# Edits to a minibinder against SoxS

The target is the regulatory protein SoxS from Alphaproteobacteria.

Target sequence: MRRLNVAGALVGSALLAGLSALPTPGTAAELIMVEQPGCSWCMVWNEEIGVAYPKTDEGKRAPLRRVDITDGWPEDLDNIQRERLTPTFILLEDGEEIARLRGYPGEHFFWPLLSDMLEQLEEHRKSGS

Starting binder sequence: QKPREYREGNRHVLEMPDGTRYRILADVDDPDAQVNFDFSTGTATIFYSDGTETEVPFEELPQ

The predicted pose of the binder on its target:
């Protein structure tokens, strides 16, 4: 009977080297859009912003997640204050709220306001808070 | 092309791109209040700046 136990020179310590090099598997930022059927300003946002949003730098930094309030509030967002005003945009980082924009103020104001929210995200990342 | 929102007196009016207009059946004296119209129920929700919410009927205005 052959025993293959001679490979005791395996460096099982490879895990230590990986710890500091662990890529953050995409900072898990997301932009929650609180919506509902029949929301007129949600439809305007979809047309003016939403069609192109996934292709923008902002959309790649904070991918859109839609939350329809008629479906109930998602369980994984129980720590986030529920919202009924539609549309509302909530920027999350790892399930924590960074900033919130209640209502859609039109295209001219949406982009600068989102940019301010994303700046808050970068400040949050730097502080580790 | 876009909806418009404006006030007639203290009542919110939503004007759709086709020119159809809807007016809430309540006075709102909070200039920062926001209104969501729900055409499936024929009601609108008023979101006051103090965080309270009120549900009111609305009507379609004549052309």
């Amino acid at each position: 009977m052959r025993r293959l136990n001679v490979a005791g020179a395996l460096v099982g310590s490879a895990l230590l080297a990986g710890l500091s090099a662990l890529p953050t598997p995409g900072t898990a930022a997301e932009l929650i859009m609180v919506e509902q059927p029949g929301c007129s300003w949600c439809m305007v946002w979809n047309e003016e912003i939403g069609v192109a949003y996934p292709k923008t730098d902002e959309g790649k930094r904070a991918p859109l997640r839609r939350v329809d309030i008629t479906d109930g509030w998602p369980e994984d967002l129980d720590n986030i204050q529920r919202e009924r005003l539609t549309p509302t945009f909530i920027l999350l980082e790892d399930g924590e709220e960074i900033a919130r924009l209640r209502g859609y103020p039109g295209e001219h104001f949406f982009w600068p306001l989102l940019s301010d929210m994303l700046e808050q995200l970068e400040e949050h990342r730097k502080s580790g808070s | 092309q876009k909806p418009r929102e404006y006030r007639e007196g203290n009542r919110h009016v939503l004007e759709m791109p086709d020119g159809t207009r809807y007016r809430i059946l309540a006075d709102v004296d909070d200039p920062d209040a926001q209104v969501n119209f729900d055409f499936s129920t024929g009601t609108a929700t008023i979101f006051y700046s103090d965080g309270t919410e009120t549900e009111v009927p609305f009507e379609e205005l004549p052309q």

All structures and outcomes described here are computed predictions, and none has been confirmed by experiment.

## The binder's N-terminal loop and strands

Round 1 changes Lys2 to Tyr and Pro3 to Thr in the binder's N-terminal loop. Neither original residue has assignable contacts, because the starting design has no reliable placement on the target. The variant's predicted engagement with the target fades. It cannot be placed reliably either, so contacts do not explain the decline.

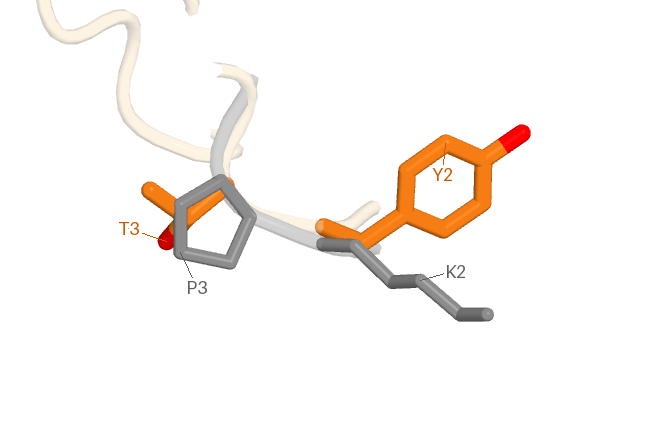
Lys2 to Tyr and Pro3 to Thr, with the old binder overlaid on the new pose, old side chains gray and new ones orange; target residues, blue in the close-ups, are too distant to appear here. Here and below, any dashes link polar atoms that lie close in one sampled model; the text goes by what most predictions agree on, which may be fewer bonds.

Round 2 returns to the starting design and changes Glu5 to Arg in strand 1 and Gln34 to Lys in strand 4, both without defined partners. This variant is predicted to bind worse. The edits make the binder more positive but give it no settled position.

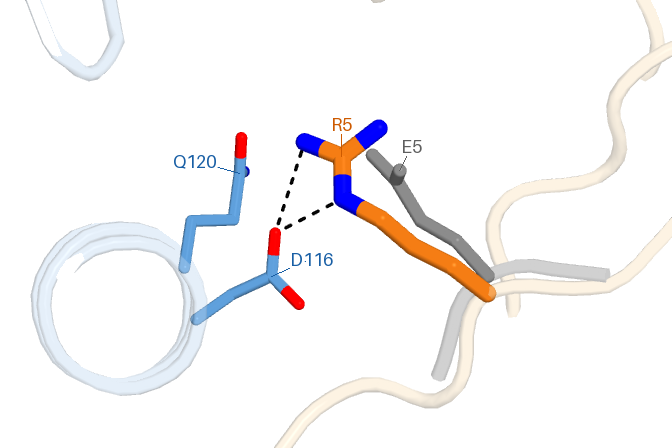
Glu5 to Arg near target Asp116 and Gln120, with the old binder overlaid on the new pose.

Round 3 changes Asn36 to Ser in strand 4 and Phe39 to Leu in the following loop, again with no known contacts. In the prediction, the mutant looks like a step backward. Both side chains become smaller, and how the binder meets the target remains unresolved.

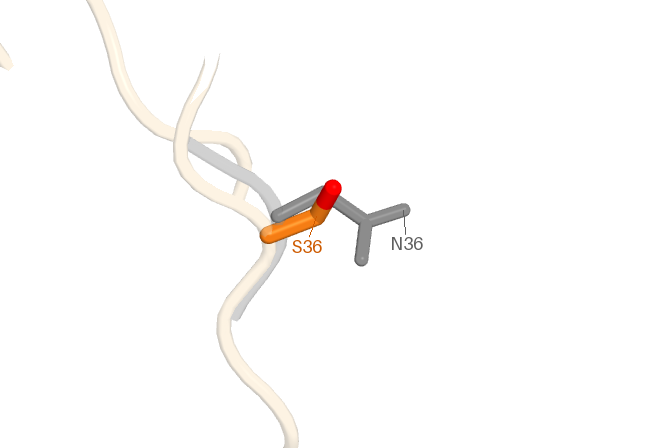
Asn36 to Ser, with the old binder overlaid on the new pose and no target residue in range.

Round 4 changes Phe37 to Ile in strand 4 and Glu53 to Arg in strand 6, whose partners are likewise undefined. Modelled engagement weakens. Removing a ring and reversing a charge produces no dependable interface from which to read a cause.

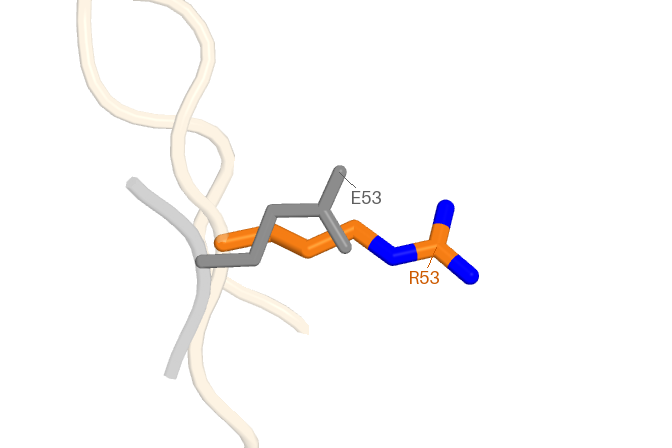
Glu53 to Arg, with the old binder overlaid on the new pose and no target residue nearby.

Round 5 changes Glu5 to Asp and, in strand 5, Phe47 to Asp, neither with established contacts. The variant is expected to bind worse than the starting design. Its placement stays uncertain, although replacing an aromatic ring with a charge may cost hydrophobic packing.

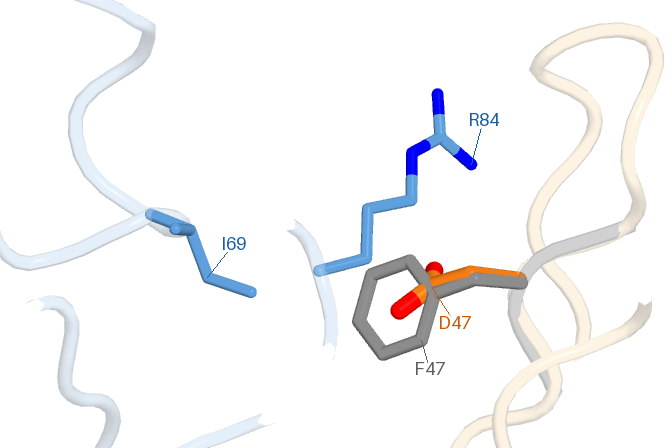
Phe47 to Asp near target Ile69 and Arg84, with the old binder overlaid on the new pose.

Round 6 edits the same two binder residues, Glu5 to Thr and Phe47 to Met. The mutant looks like a computed setback. Keeping position 47 hydrophobic is not enough, in this pairing, to settle the binder on the target.

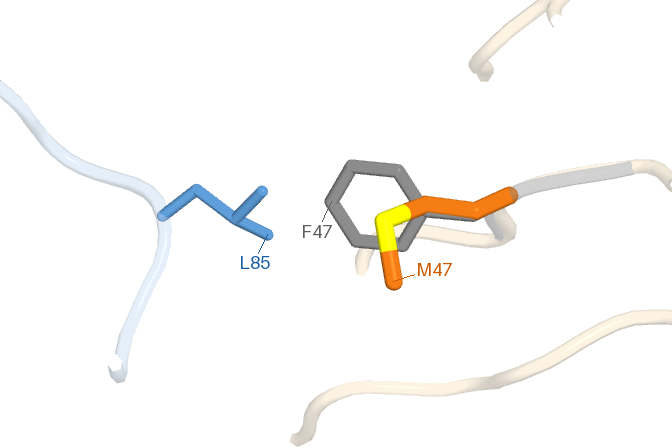
Phe47 to Met near target Leu85, with the old binder overlaid on the new pose.

Round 7 changes Leu14 to Thr in strand 2, where the leucine has no assignable partner. Predicted engagement intensifies, and this variant becomes the best design so far. The binder now takes a defined position, with Thr14 just grazing target Ser40. So light a contact hardly explains the gain; the smaller, strand-favoring threonine may steady the sheet or remove bulk that hindered docking.

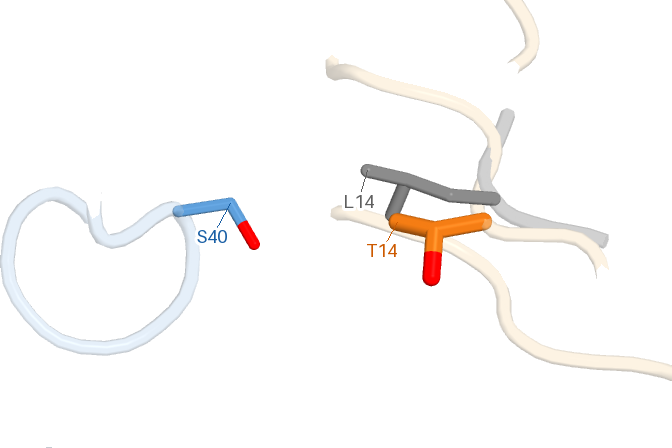
Leu14 to Thr beside target Ser40.

## The patch around target Leu85

Round 8, built on the Thr14 design, changes Phe47 to Ile. The phenylalanine rests against target Arg84 and Leu85. The variant is predicted to bind worse, and its position on the target becomes uncertain. A broad, flat ring probably covers the leucine and the arginine's aliphatic stem better than a compact, branched side chain does.

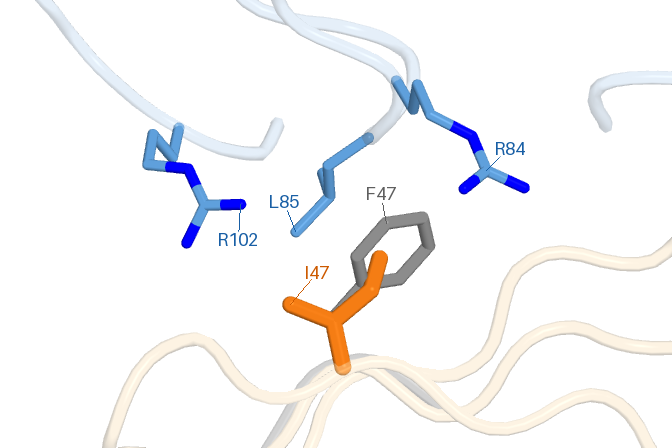
Phe47 to Ile, overlaid on the earlier design's pose, with target Arg84, Leu85 and Arg102.

Round 9 changes Gln34 to Glu, where the glutamine lies against target Leu85. Computed engagement fades sharply, and no reliable docking remains. The two side chains are nearly the same shape, so the likely cause is the new negative charge beside a hydrophobic residue, or the loss of the amide's hydrogen-bond donor.

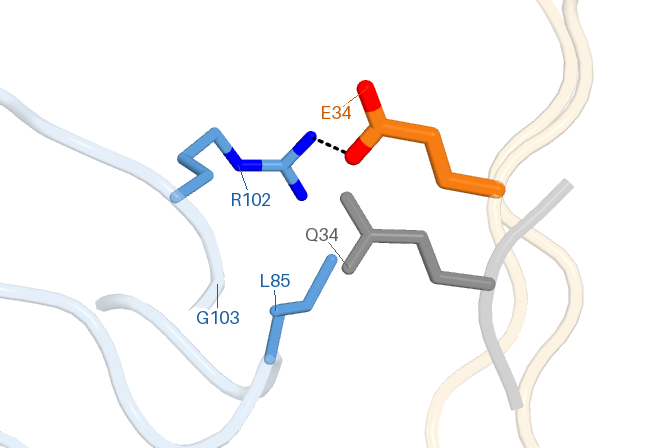
Gln34 to Glu with target Leu85, Arg102 and Gly103.

Round 10 combines Gln34 to Ile with Phe37 to Glu. Binder Gln34 touches target Leu85, while Phe37 has no persistent target partner. The variant is expected to bind far worse, and it cannot be placed with confidence. The lost amide, the lost ring or both could be responsible.

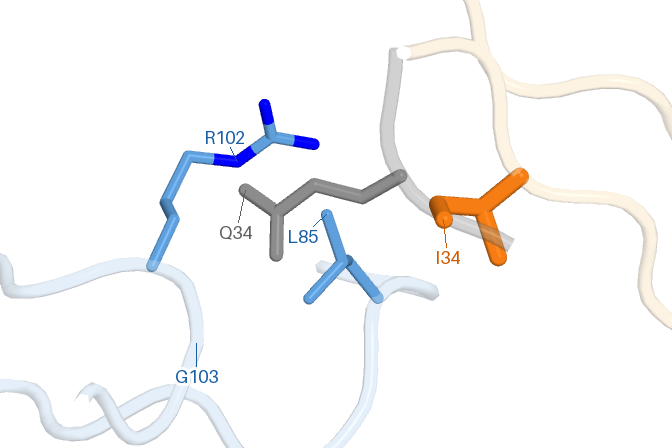
Gln34 to Ile, overlaid on the earlier design's pose, with target Leu85, Arg102 and Gly103.

## The target's Trp41 helix and Thr86 loop

Round 11 changes Glu5 to Gln and Phe37 to Leu. Binder Glu5 lies against target Trp41 and hydrogen-bonds to it, whereas Phe37 makes no lasting contact. In the prediction, the mutant looks like a large step backward, leaving no defined interface. Both edits are fairly conservative, and their effects cannot be separated.

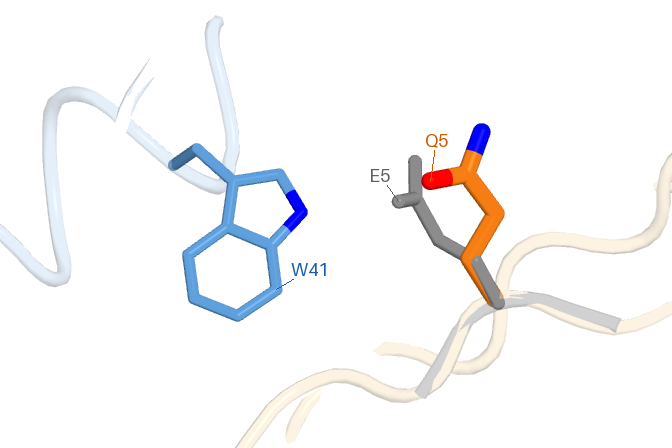
Glu5 to Gln, overlaid on the earlier design's pose, beside target Trp41.

Round 12 changes Phe37 to Trp alone, enlarging a ring that has no consistent contact with the target. Modelled engagement drops steeply, and the binder loses its settled position. Target contacts do not account for this. Phenylalanine may instead support the binder's own fold, which would fit the declines in the paired edits that put Ile, Glu or Leu here.

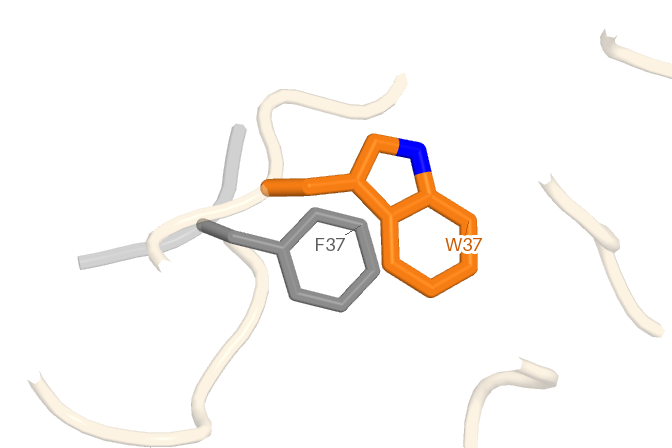
Phe37 to Trp, with no target residue close enough to show.

Round 13 changes Asn36 to Met. The asparagine sits against target Thr86 and hydrogen-bonds to both its backbone and its side chain. The variant is predicted to bind far worse and has no dependable placement. Methionine cannot reproduce those bonds, which suggests that this site needs a short amide; the serine of round 3 also lacks one.

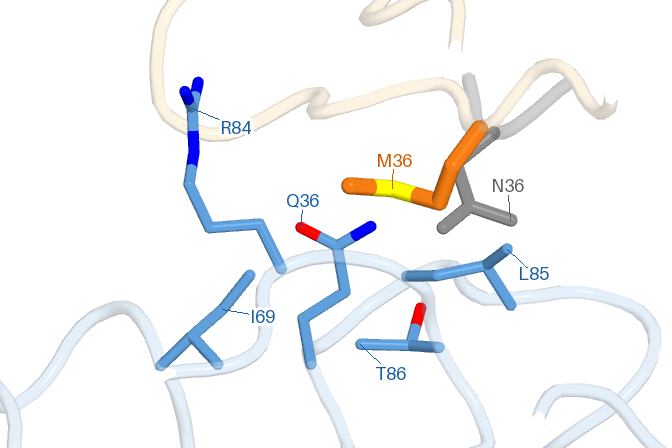
Asn36 to Met with target Gln36, Ile69, Arg84, Leu85 and Thr86.

Round 14 changes Glu5 to Leu alone, at the residue that touches and hydrogen-bonds to target Trp41. The mutant looks like a major computed setback, and its docking is unresolved. In this design, leucine may give up the hydrogen bond without offering a shape that fits the indole ring well enough to compensate.

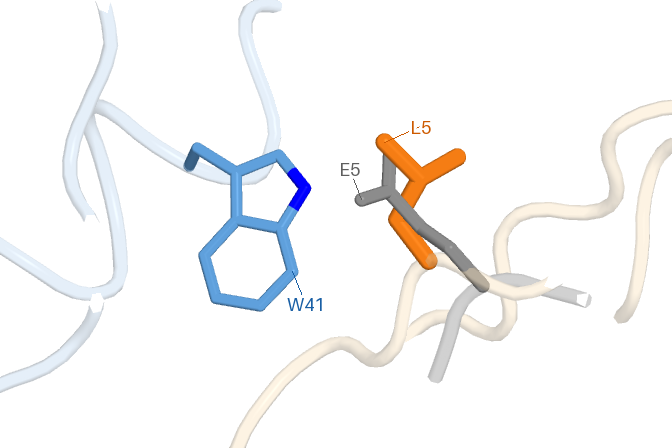
Glu5 to Leu beside target Trp41.

Round 15 changes Pro3 to Phe and, in strand 6, Glu55 to Tyr. The proline nestles against target Ser40, Trp41 and Val44, and the glutamate forms a salt bridge with target Arg84. Predicted engagement falls greatly, with no trustworthy interface left. Crowding at the helix and loss of the charge pair are both plausible causes.

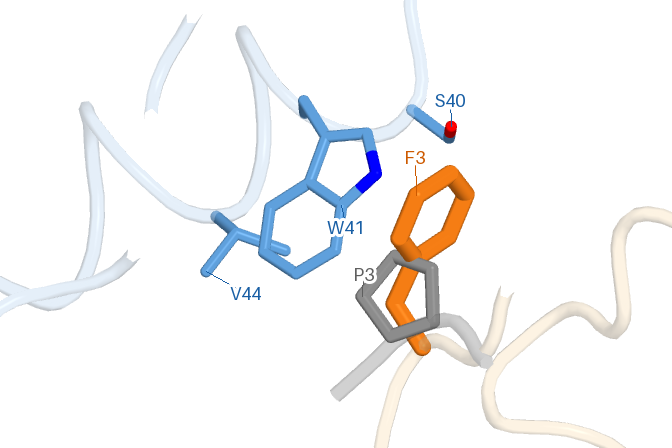
Pro3 to Phe, overlaid on the earlier design's pose, with target Ser40, Trp41 and Val44.

Round 16 changes Phe37 to Met and, in strand 5, Thr45 to Pro. Binder Phe37 has no regular target partner, and Thr45 only brushes target Arg84. The variant is expected to bind far worse, and its position is undefined. Proline removes a backbone hydrogen-bond donor and may disrupt the strand, although losing Phe37 could also contribute.

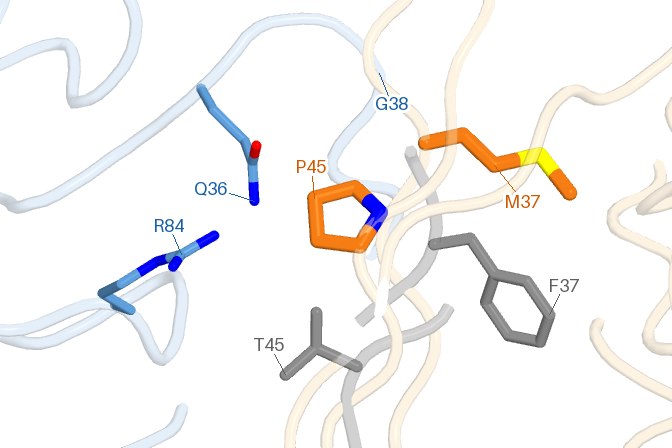
Phe37 to Met and Thr45 to Pro with target Gln36, Gly38 and Arg84.

Round 17 changes Pro3 to Trp alone, where the proline meets target Ser40, Trp41 and Val44. As modelled, the mutant looks like a large step backward and no longer docks reliably. Together with round 15, this suggests that a small, rigid residue suits this helix surface better than a bulky aromatic one.

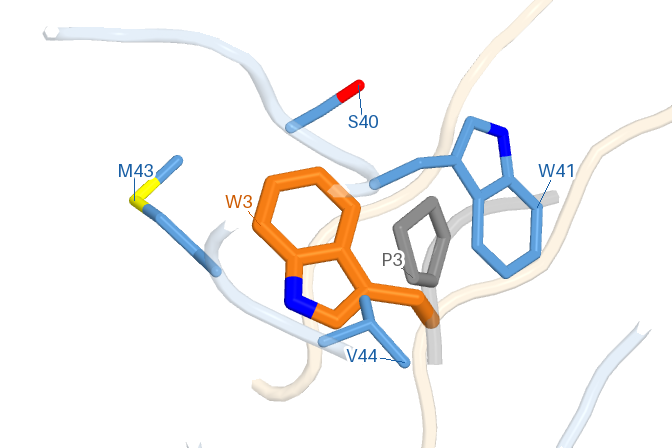
Pro3 to Trp with target Ser40, Trp41, Met43 and Val44.

## The target's Cys39 loop and adjoining helix

Round 18 changes Glu5 to Met and, in strand 4, Asp38 to Ile. Binder Glu5 touches and hydrogen-bonds to target Trp41, while Asp38 has no stable contact. Predicted engagement intensifies greatly, and both edits join Thr14 in the best design so far.

Met5 lies against target Trp41 without the hydrogen bond, and Ile38 now meets target Gln36 and Cys39. The binder also shifts: its Thr14 hydrogen-bonds to target Trp41, and its Met16 and Pro17 reach target Val44. The salt bridges from binder Lys2 to target Glu48 and from binder Glu55 to target Arg84 are lost, as is the contact of binder Pro3 with target Ser40.

Isoleucine probably supplies nonpolar packing that aspartate could not, and flexible methionine may adapt to the indole better than the branched leucine of round 14. Neither edit is tested alone, so the gain belongs to the pair.

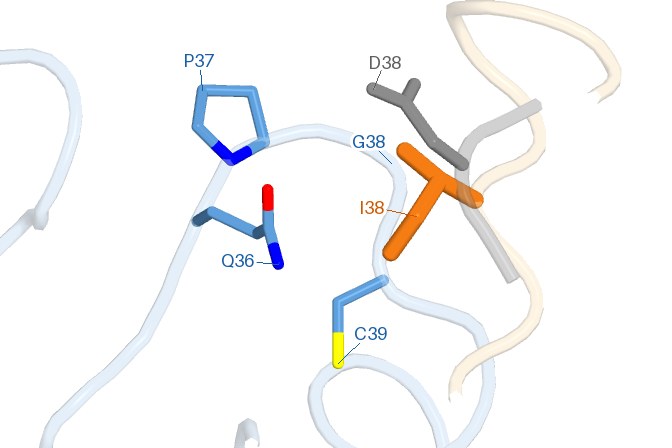
Asp38 to Ile with target Gln36, Pro37, Gly38 and Cys39, with the old binder overlaid on the new pose.

Round 19 changes the binder's own Ser40 to Thr, in a loop, and Glu60 to Arg, in strand 7. The serine hydrogen-bonds to the backbone of target Pro37, and the glutamate has no lasting target contact. The variant is predicted to bind better, and both edits are kept.

Thr40 retains the hydrogen bond and adds packing against target Pro37 and Gly38, while Arg60 finds no steady partner. Binder Lys2 gains contact with target Val44, Glu47 and Glu48. Meanwhile, binder Thr14 loses its bond to target Trp41, and binder Met16 leaves target Ser40 and Val44. Threonine's extra methyl group plausibly improves the fit, but an indirect effect of the charge reversal at position 60 cannot be excluded.

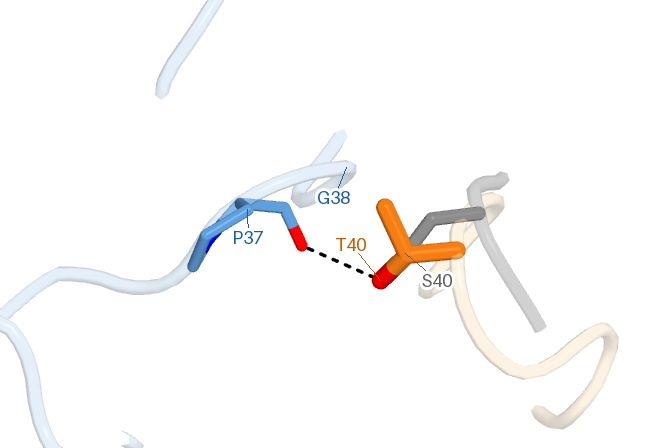
Binder Ser40 to Thr beside target Pro37 and Gly38.

## The whole interface

The best design overall comes from round 19 and is predicted to bind far better than the start, with a confidently modelled interface. It carries Glu5 to Met, Leu14 to Thr, Asp38 to Ile, Ser40 to Thr and Glu60 to Arg.

Final binder sequence: QKPRMYREGNRHVTEMPDGTRYRILADVDDPDAQVNFIFTTGTATIFYSDGTETEVPFERLPQ

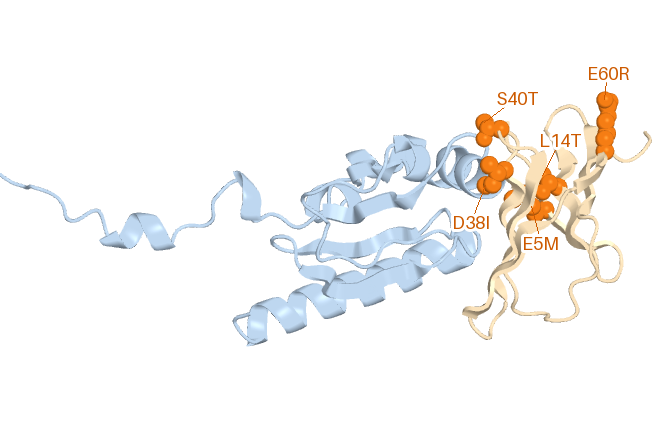
The whole final complex, with the target pale blue, the binder pale orange and the side chains that differ from the start as orange spheres.

Along the target's helix, the predictions favor compact or flexible nonpolar side chains. Binder Pro3 covers target Ser40, Met43 and Val44, and binder Met5 covers target Ser40, Trp41 and Val44. Beside them, the positive charge of binder Lys2 pairs with target Glu48.

At the preceding target loop, they favor close packing combined with backbone hydrogen bonds. The binder's hydrophobic Ile38 meets target Gln36 and Cys39, and the small, hydroxyl-bearing Thr40 bonds to the backbone of target Pro37. The main chains of binder Phe37 and Phe39 pair with those of target Ser40 and Gly38, respectively.

Around target Leu85, they favor neutral amides and an aromatic ring. Binder Gln34 touches that leucine and bonds to the backbone of target Arg102, and binder Asn36 bonds to target Thr86. Binder Phe47 lies across target Arg84 and Leu85, with the acidic binder Glu53 pairing with the arginine.

The predictions also favor Thr over Leu at binder position 14 and keeping Phe at 37, although side-chain contacts with the target explain neither preference well. The single edits they disfavor are Trp at 3 or 37, Leu at 5, Glu at 34, Met at 36 and Ile at 47. Proline within strand 5 is also suspect, though that evidence comes only from a paired edit.